# Minibinder mutations against a hemerythrin-like domain

A tryptophan on one of the target's helices was the most distinctive residue of this site, its broad ring lying near a tyrosine, a leucine and a proline. The target was a bacterial hemerythrin-like domain-containing protein, and the binder had 65 residues. All structures here were predicted, and every binding outcome was computed from them, not measured.

Target sequence: MTSNNPIQMLEGEHLIIAKVISVVPVLADRLEAGQVVDLKTLHGVIEFLQTFADKCHHDKEEDLLFPALVNKGISKQGCPIGMLTAEHKRGRVLVKELADAADTYQSGDPDAKKAVVKSLRELAALYPNHIWKEDYLLFPLTNKVLSLEEQQALYRQFEQVWERVGLDVHHHLEQFAEGLSESTQVC

Starting binder: DEEEEEEEEMVEEDFDLLLEYYGEVGLFSIEEIIRIFRKFLARMPNLSDERKQKYAKRFEKALKQ

Each step mutated the reference, meaning the best design so far. Residues numbered up to 65 are the binder's unless marked otherwise; higher numbers, such as Trp132, are the target's.

## Step 1: L17V and F40Y

Leu17 in binder helix 1 lay against target Trp132 and Leu137, and Phe40 in helix 2 against Trp132 and Tyr136. The variant was predicted to bind more strongly than the start and became the reference. Val17 kept only Trp132, while Tyr40 kept both aromatic partners. These contacts did not explain the gain.

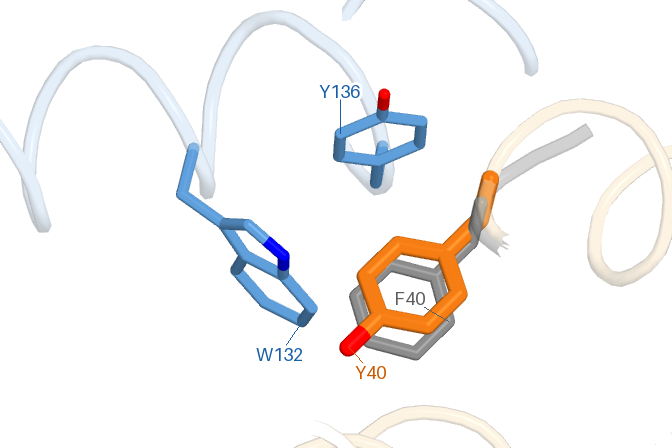
F40Y beside target Trp132 and Tyr136, with the old side chain gray, the new one orange and target residues blue. Throughout, dashed lines are the polar contacts of just the one model drawn; the discussion ignores those that don't recur across predictions.

## Step 2: Y22F, F28Y and I36K

Tyr22 in helix 1 hydrogen-bonded to the target's Tyr136 backbone, loop residue Phe28 covered Pro140, Leu141 and Lys144, and Ile36 in helix 2 met Pro140. Much predicted affinity was lost. The binder shifted: Phe22 met Trp132 and Leu137, Lys36 lay along Tyr136, and Tyr28 took over the backbone bond but left Leu141 and Lys144. Weaker nonpolar packing may have contributed.

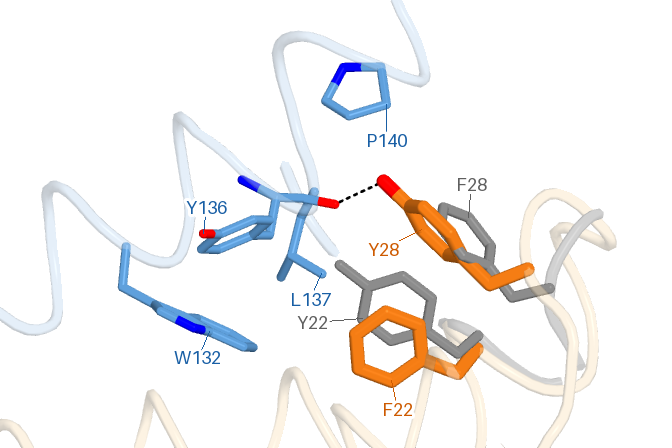
F28Y and Y22F near Trp132, Tyr136, Leu137 and Pro140, with the old binder laid onto the new pose.

## Step 3: Y22W, L27Q and F28L

Besides Tyr22 and Phe28, this step changed loop residue Leu27, which grazed target Ile74, Leu141, Lys144 and Val145. Modelled binding was far worse than the reference's. In a shifted pose, Gln27 gained contact, but Trp22 found no stable partner and Leu28 reached only Lys144. Leucine probably could not replace the ring's broad face.

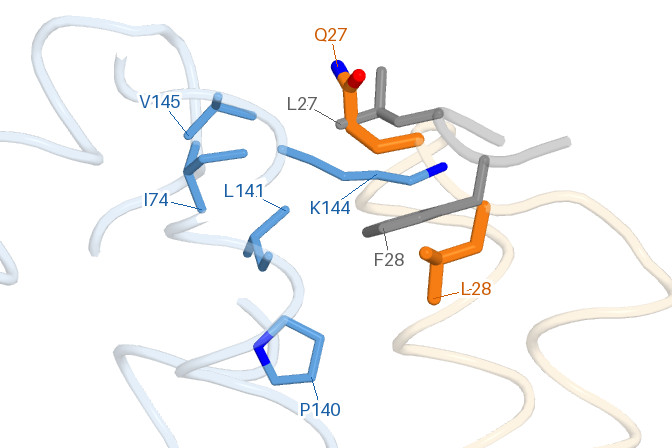
L27Q and F28L with Ile74, Pro140, Leu141, Lys144 and Val145.

## Step 4: D14N, F28M and Y40K

Asp14 in helix 1 touched and hydrogen-bonded to target Trp132, Phe28 covered the Pro140 patch, and Tyr40 met Trp132 and Tyr136. The mutations produced a large predicted loss in binding. The binder moved, Asn14 and Lys40 bonded to Asn129, and Met28 kept only Lys144. The new bonds apparently did not make up for the missing rings.

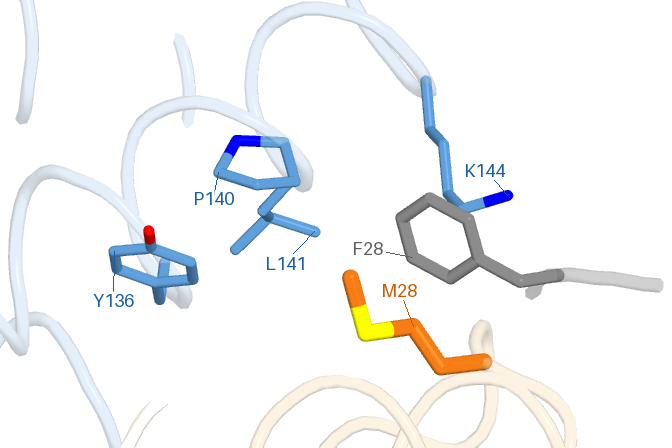
F28M with Tyr136, Pro140, Leu141 and Lys144.

## Step 5: V17L and L27D

Val17 rested on target Trp132, and Leu27 brushed the patch around Leu141. Together the mutations were predicted to impair binding severely. Leu17 regained Leu137, while Asp27 only skimmed Lys144. A carboxylate may be costly beside this largely nonpolar patch, though the reversal of L17V could also have mattered.

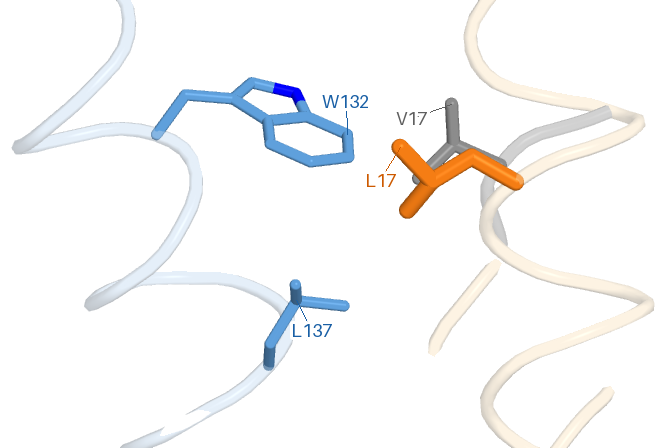
V17L with Trp132 and Leu137.

## Step 6: V17A and Y22F

Val17 contacted target Trp132, and Tyr22 bonded to the Tyr136 backbone. The variant was expected to bind far more weakly than the reference. Both new residues made only glancing contact, and Tyr21 left Pro80. Trimming the valine and removing the hydroxyl presumably loosened helix 1.

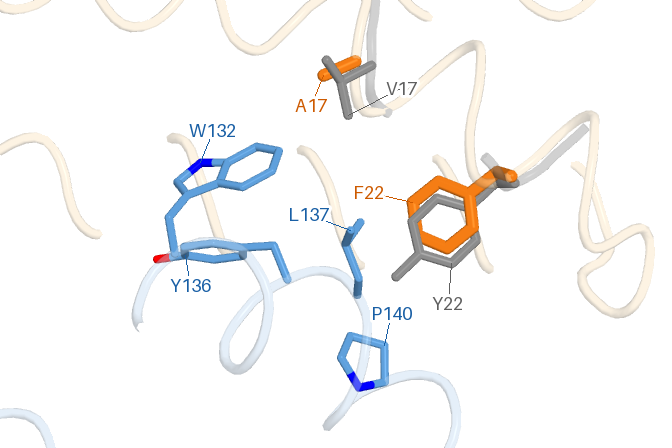
Y22F and V17A with Trp132, Tyr136, Leu137 and Pro140.

## Step 7: Y21S and R43Y

Tyr21 in helix 1 lay against target Cys79, Pro80 and Leu137 and bonded to the Leu137 backbone. Arg43 in helix 2 formed salt bridges with the target's Glu11 and Asp135 and bonded to Tyr136. Predicted affinity fell sharply. No reliable pose emerged, so the cause was uncertain, although serine is too small to fill a tyrosine's place.

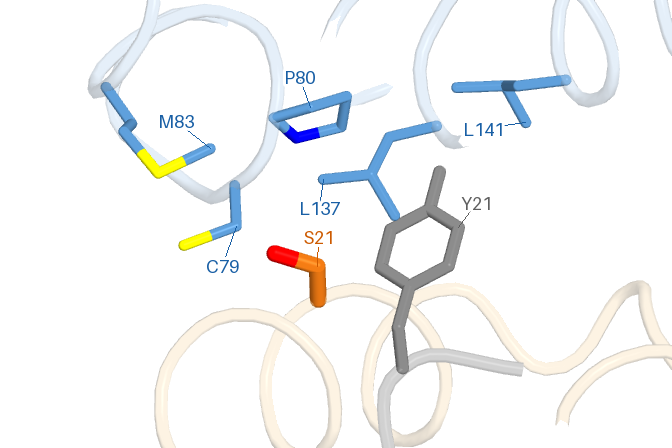
Y21S with Cys79, Pro80, Met83, Leu137 and Leu141.

## Step 8: Y21F, L27D and F28S

Tyr21 spanned target Cys79, Pro80 and Leu137, while Leu27 and Phe28 faced the Leu141 patch. Computed binding was much worse than the reference's. The binder adopted a different pose, with Phe21 grazing Cys79 and neither loop residue holding a contact. Losing the hydroxyl and the nonpolar loop together probably removed its anchors.

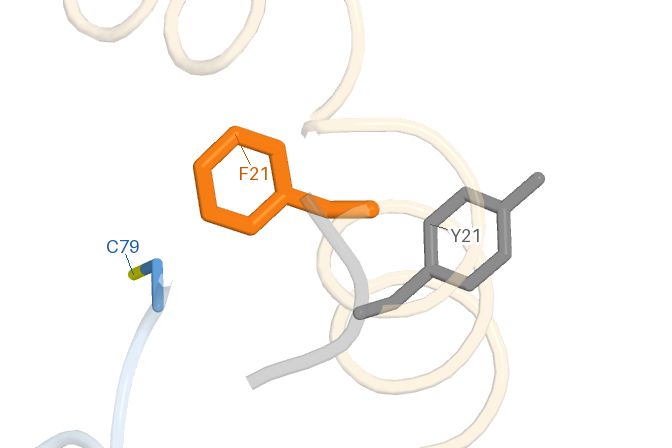
Y21F near Cys79, with the old binder laid onto the new pose.

## Step 9: D14Y and Y40F

Asp14 bonded to target Trp132, and Tyr40 sat against Trp132 and Tyr136. The pair produced essentially no net change in predicted binding, and the reference stayed. Tyr14 lay on Trp132 and bonded to Asn129, Phe40 kept both partners, and Arg43 lost its Tyr136 bond. Position 14 seemed not to need an acid.

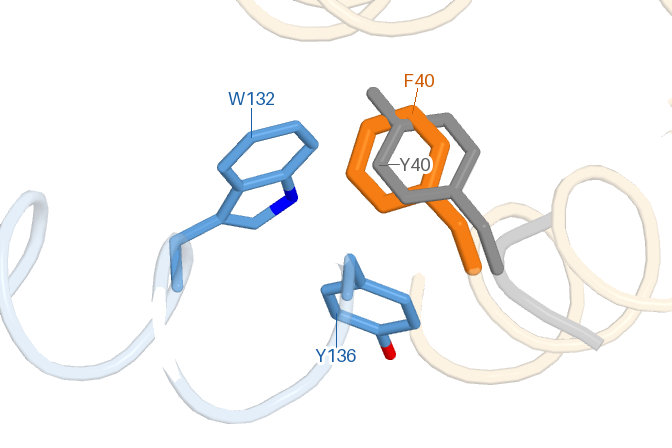
Y40F with Trp132 and Tyr136.

## Step 10: D14E, Y22F and Y40F

Asp14 and Tyr40 both contacted target Trp132, and Tyr22 bonded to the Tyr136 backbone. The mutations greatly impaired modelled binding. As the pose shifted, Glu14 left Trp132 for Asn129, Phe22 met Leu137, and Phe40 lost Tyr136. Since step 9 had accommodated Phe40, the other two mutations were likelier causes.

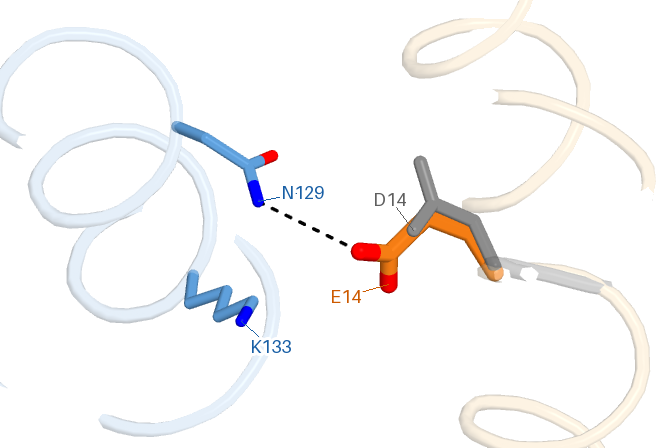
D14E near Asn129 and Lys133, with the old binder laid onto the new pose.

## Step 11: L27D, I36Q and R43I

Leu27 skirted target Leu141, Ile36 touched Pro140, and Arg43 paired with the target's Glu11 and Asp135. The variant was predicted to bind much more weakly. Asp27 formed a salt bridge with Lys144 and Ile43 met Asn129 and Trp132, but Gln36 made little contact. The pose shifted and brought Asp14 near Glu87, possibly adding repulsion.

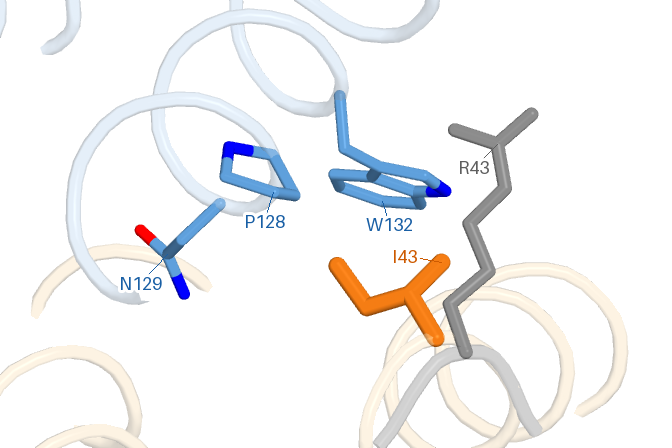
R43I near Pro128, Asn129 and Trp132, with the old binder laid onto the new pose.

## Step 12: K39A and Y40F

Lys39 in helix 2 formed a salt bridge with target Glu11, and Tyr40 met Trp132 and Tyr136. Predicted affinity dropped steeply. Phe40 kept its partners, whereas Ala39 hardly reached Tyr136. Giving up the salt bridge with little in return was a plausible cause, though the lost hydroxyl may have contributed.

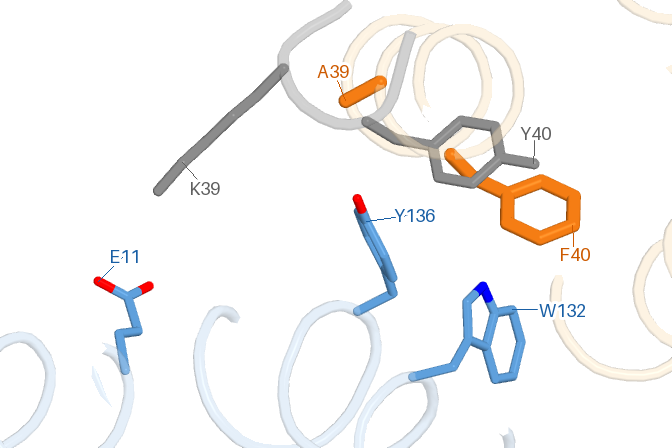
Y40F and K39A with the target's Glu11, Trp132 and Tyr136.

## Step 13: L27Y, F28K and K39N

Leu27 and Phe28 faced the target's Leu141 patch, and Lys39 paired with target Glu11. Modelled binding was far poorer than the reference's. In a shifted pose, Tyr27 met Lys144 and Asn39 bonded to Trp132 and Tyr136, but Lys28 had no lasting contact. A positive charge probably suited neither the nonpolar patch nor nearby Lys144.

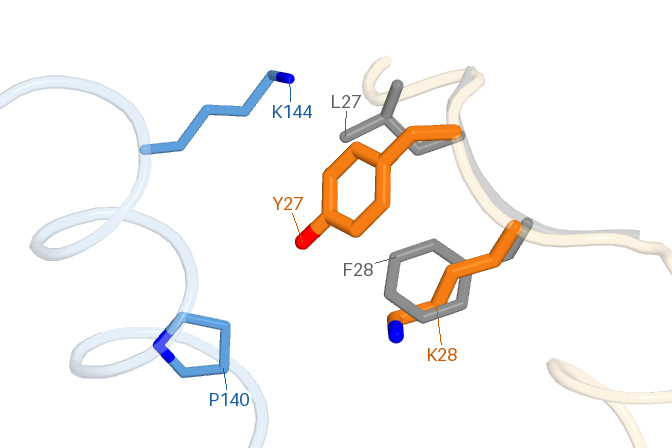
L27Y and F28K near Pro140 and Lys144, with the old binder laid onto the new pose.

## Step 14: V17A, L18F and Y22R

Val17 and Leu18 in helix 1 lay against target Trp132, and Tyr22 bonded to the Tyr136 backbone. The mutations produced a loss in predicted binding. The binder shifted, placing Ala17 on Cys79 and Phe18 on Trp132 and Leu137, with Arg22 unengaged. Asp14 approached Glu87 and Glu32 lost its salt bridge to Lys144, which may have outweighed the new packing.

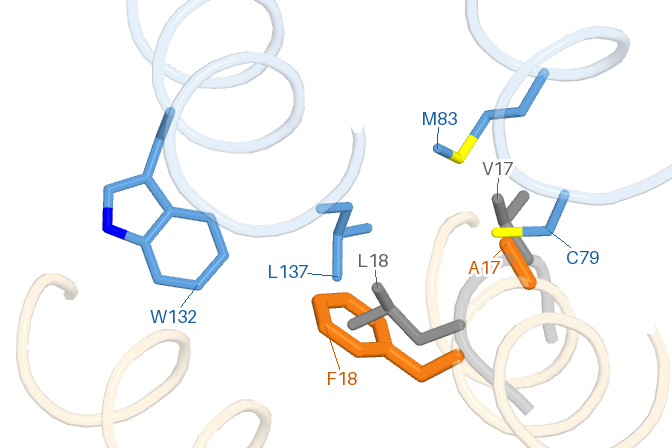
L18F and V17A near Cys79, Met83, Trp132 and Leu137, with the old binder laid onto the new pose.

## Step 15: D14M, E20R and K39I

Asp14 bonded to target Trp132, Glu20 in helix 1 had no consistent partner, and Lys39 paired with target Glu11. The mutations improved predicted binding, and this variant became the reference. Met14 packed against Trp132 and Lys133, Arg20 against Cys79, and Ile39 against Tyr136. The pose shifted, moving Val17 to Met83 and Leu18 to Leu137 and breaking Tyr22's backbone bond. Added nonpolar packing and the removal of an acid that had approached Glu87 in other shifted poses may have helped, but no mutation was tested alone.

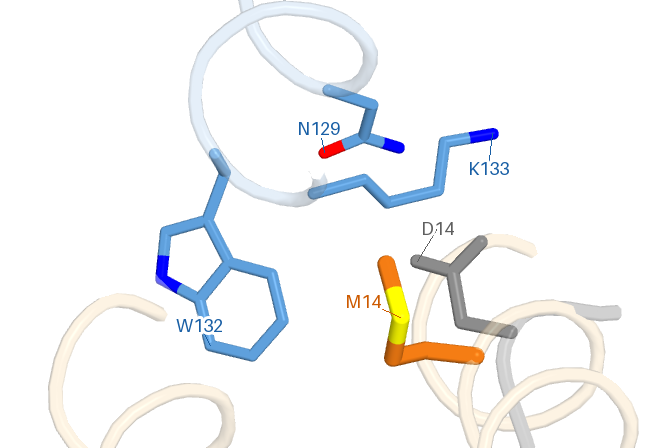
D14M near Asn129, Trp132 and Lys133, with the old binder laid onto the new pose.

## Step 16: L18H, L27S and Y40M

Leu18 now touched target Leu137, Leu27 still grazed the Leu141 patch, and Tyr40 lay against Trp132 and bonded to Asn129. Binding was expected to be far weaker than the new reference's. His18 bonded to the Tyr136 backbone, Ser27 stayed peripheral, and Met40 met Trp132 and Tyr136 without the Asn129 bond. Ile36, Ile39 and Arg43 all lost contacts, suggesting that helix 2 was less well seated.

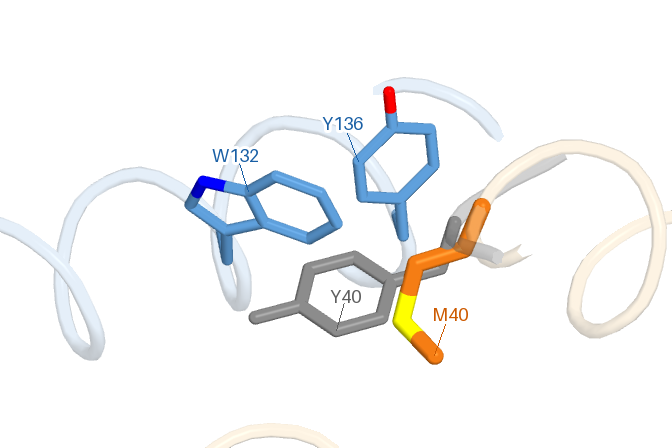
Y40M near Trp132 and Tyr136, with the old binder laid onto the new pose.

## Step 17: L27Y, F28K and Y40K

Leu27 and Phe28 faced target Leu141 and Lys144, while Tyr40 engaged Asn129 and Trp132. Computed affinity was greatly reduced. The model could not place the binder with confidence, so any reason was tentative, but lysines had replaced rings at both ends of the site.

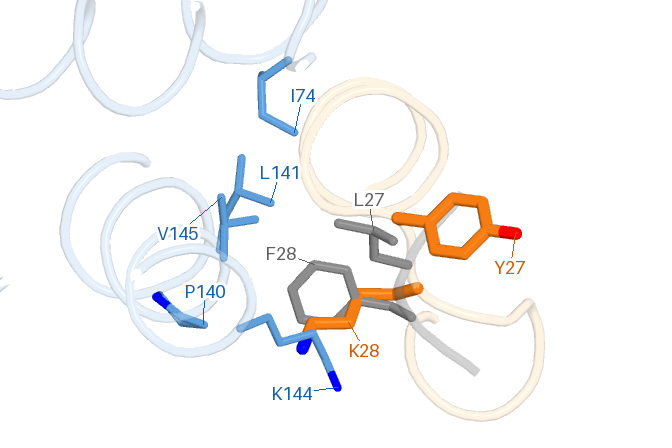
F28K and L27Y near Ile74, Pro140, Leu141, Lys144 and Val145, with the variant laid onto the earlier pose.

## Step 18: Y21L, V25A and E32R

Tyr21 spanned target Cys79, Pro80 and Leu137, Val25 in helix 1 touched Leu141, and Glu32 in helix 2 paired with Lys144. Predicted binding was much worse than the reference's. Leu21 lost Pro80 and the backbone bond, Ala25 fell out of contact, and Arg32 only brushed Pro140. Reduced packing and the reversed charge probably both counted.

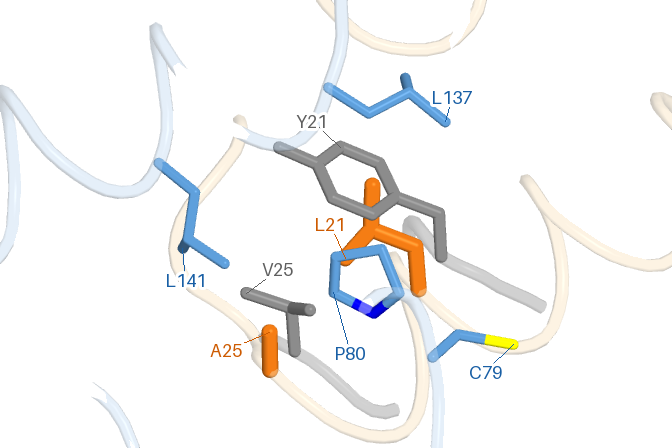
Y21L and V25A with Cys79, Pro80, Leu137 and Leu141.

## What the predictions favored

The best design came from step 15 and carried D14M, L17V, E20R, K39I and F40Y. Its interface was modelled with confidence, and it was predicted to bind far better than the start.

Final binder: DEEEEEEEEMVEEMFDVLLRYYGEVGLFSIEEIIRIFRIYLARMPNLSDERKQKYAKRFEKALKQ

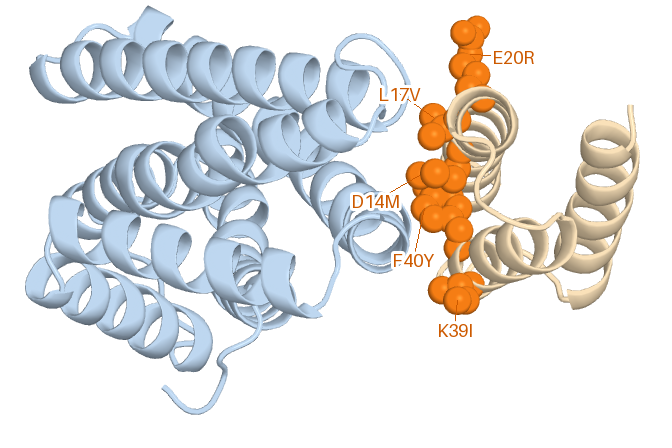
The final complex, with the target pale blue, the binder pale orange and side chains that differ from the start as orange spheres.

The predictions favored nonpolar cover for the target's Trp132, Tyr136 and Leu137, supplied by binder Met14, Leu18, Ile36, Ile39 and an aromatic ring at position 40. They also favored Tyr21, with its ring against Cys79 and Pro80 and its hydrogen bond to the Leu137 backbone, and Phe28 over Pro140, Leu141 and Lys144. Val17 and Val25 added small nonpolar contacts, Arg20 and Glu24 engaged Cys79, and Glu32 supplied an acid for Lys144.

Changes to avoid, on these predictions, were lysine at 28 or 40, aspartate at 27, alanine at 17, and replacement of Tyr21 or Phe28. Every variant replacing Tyr22 also fared worse, although its backbone bond was absent from the best design. Because mutations always came in groups, these preferences remained inferences.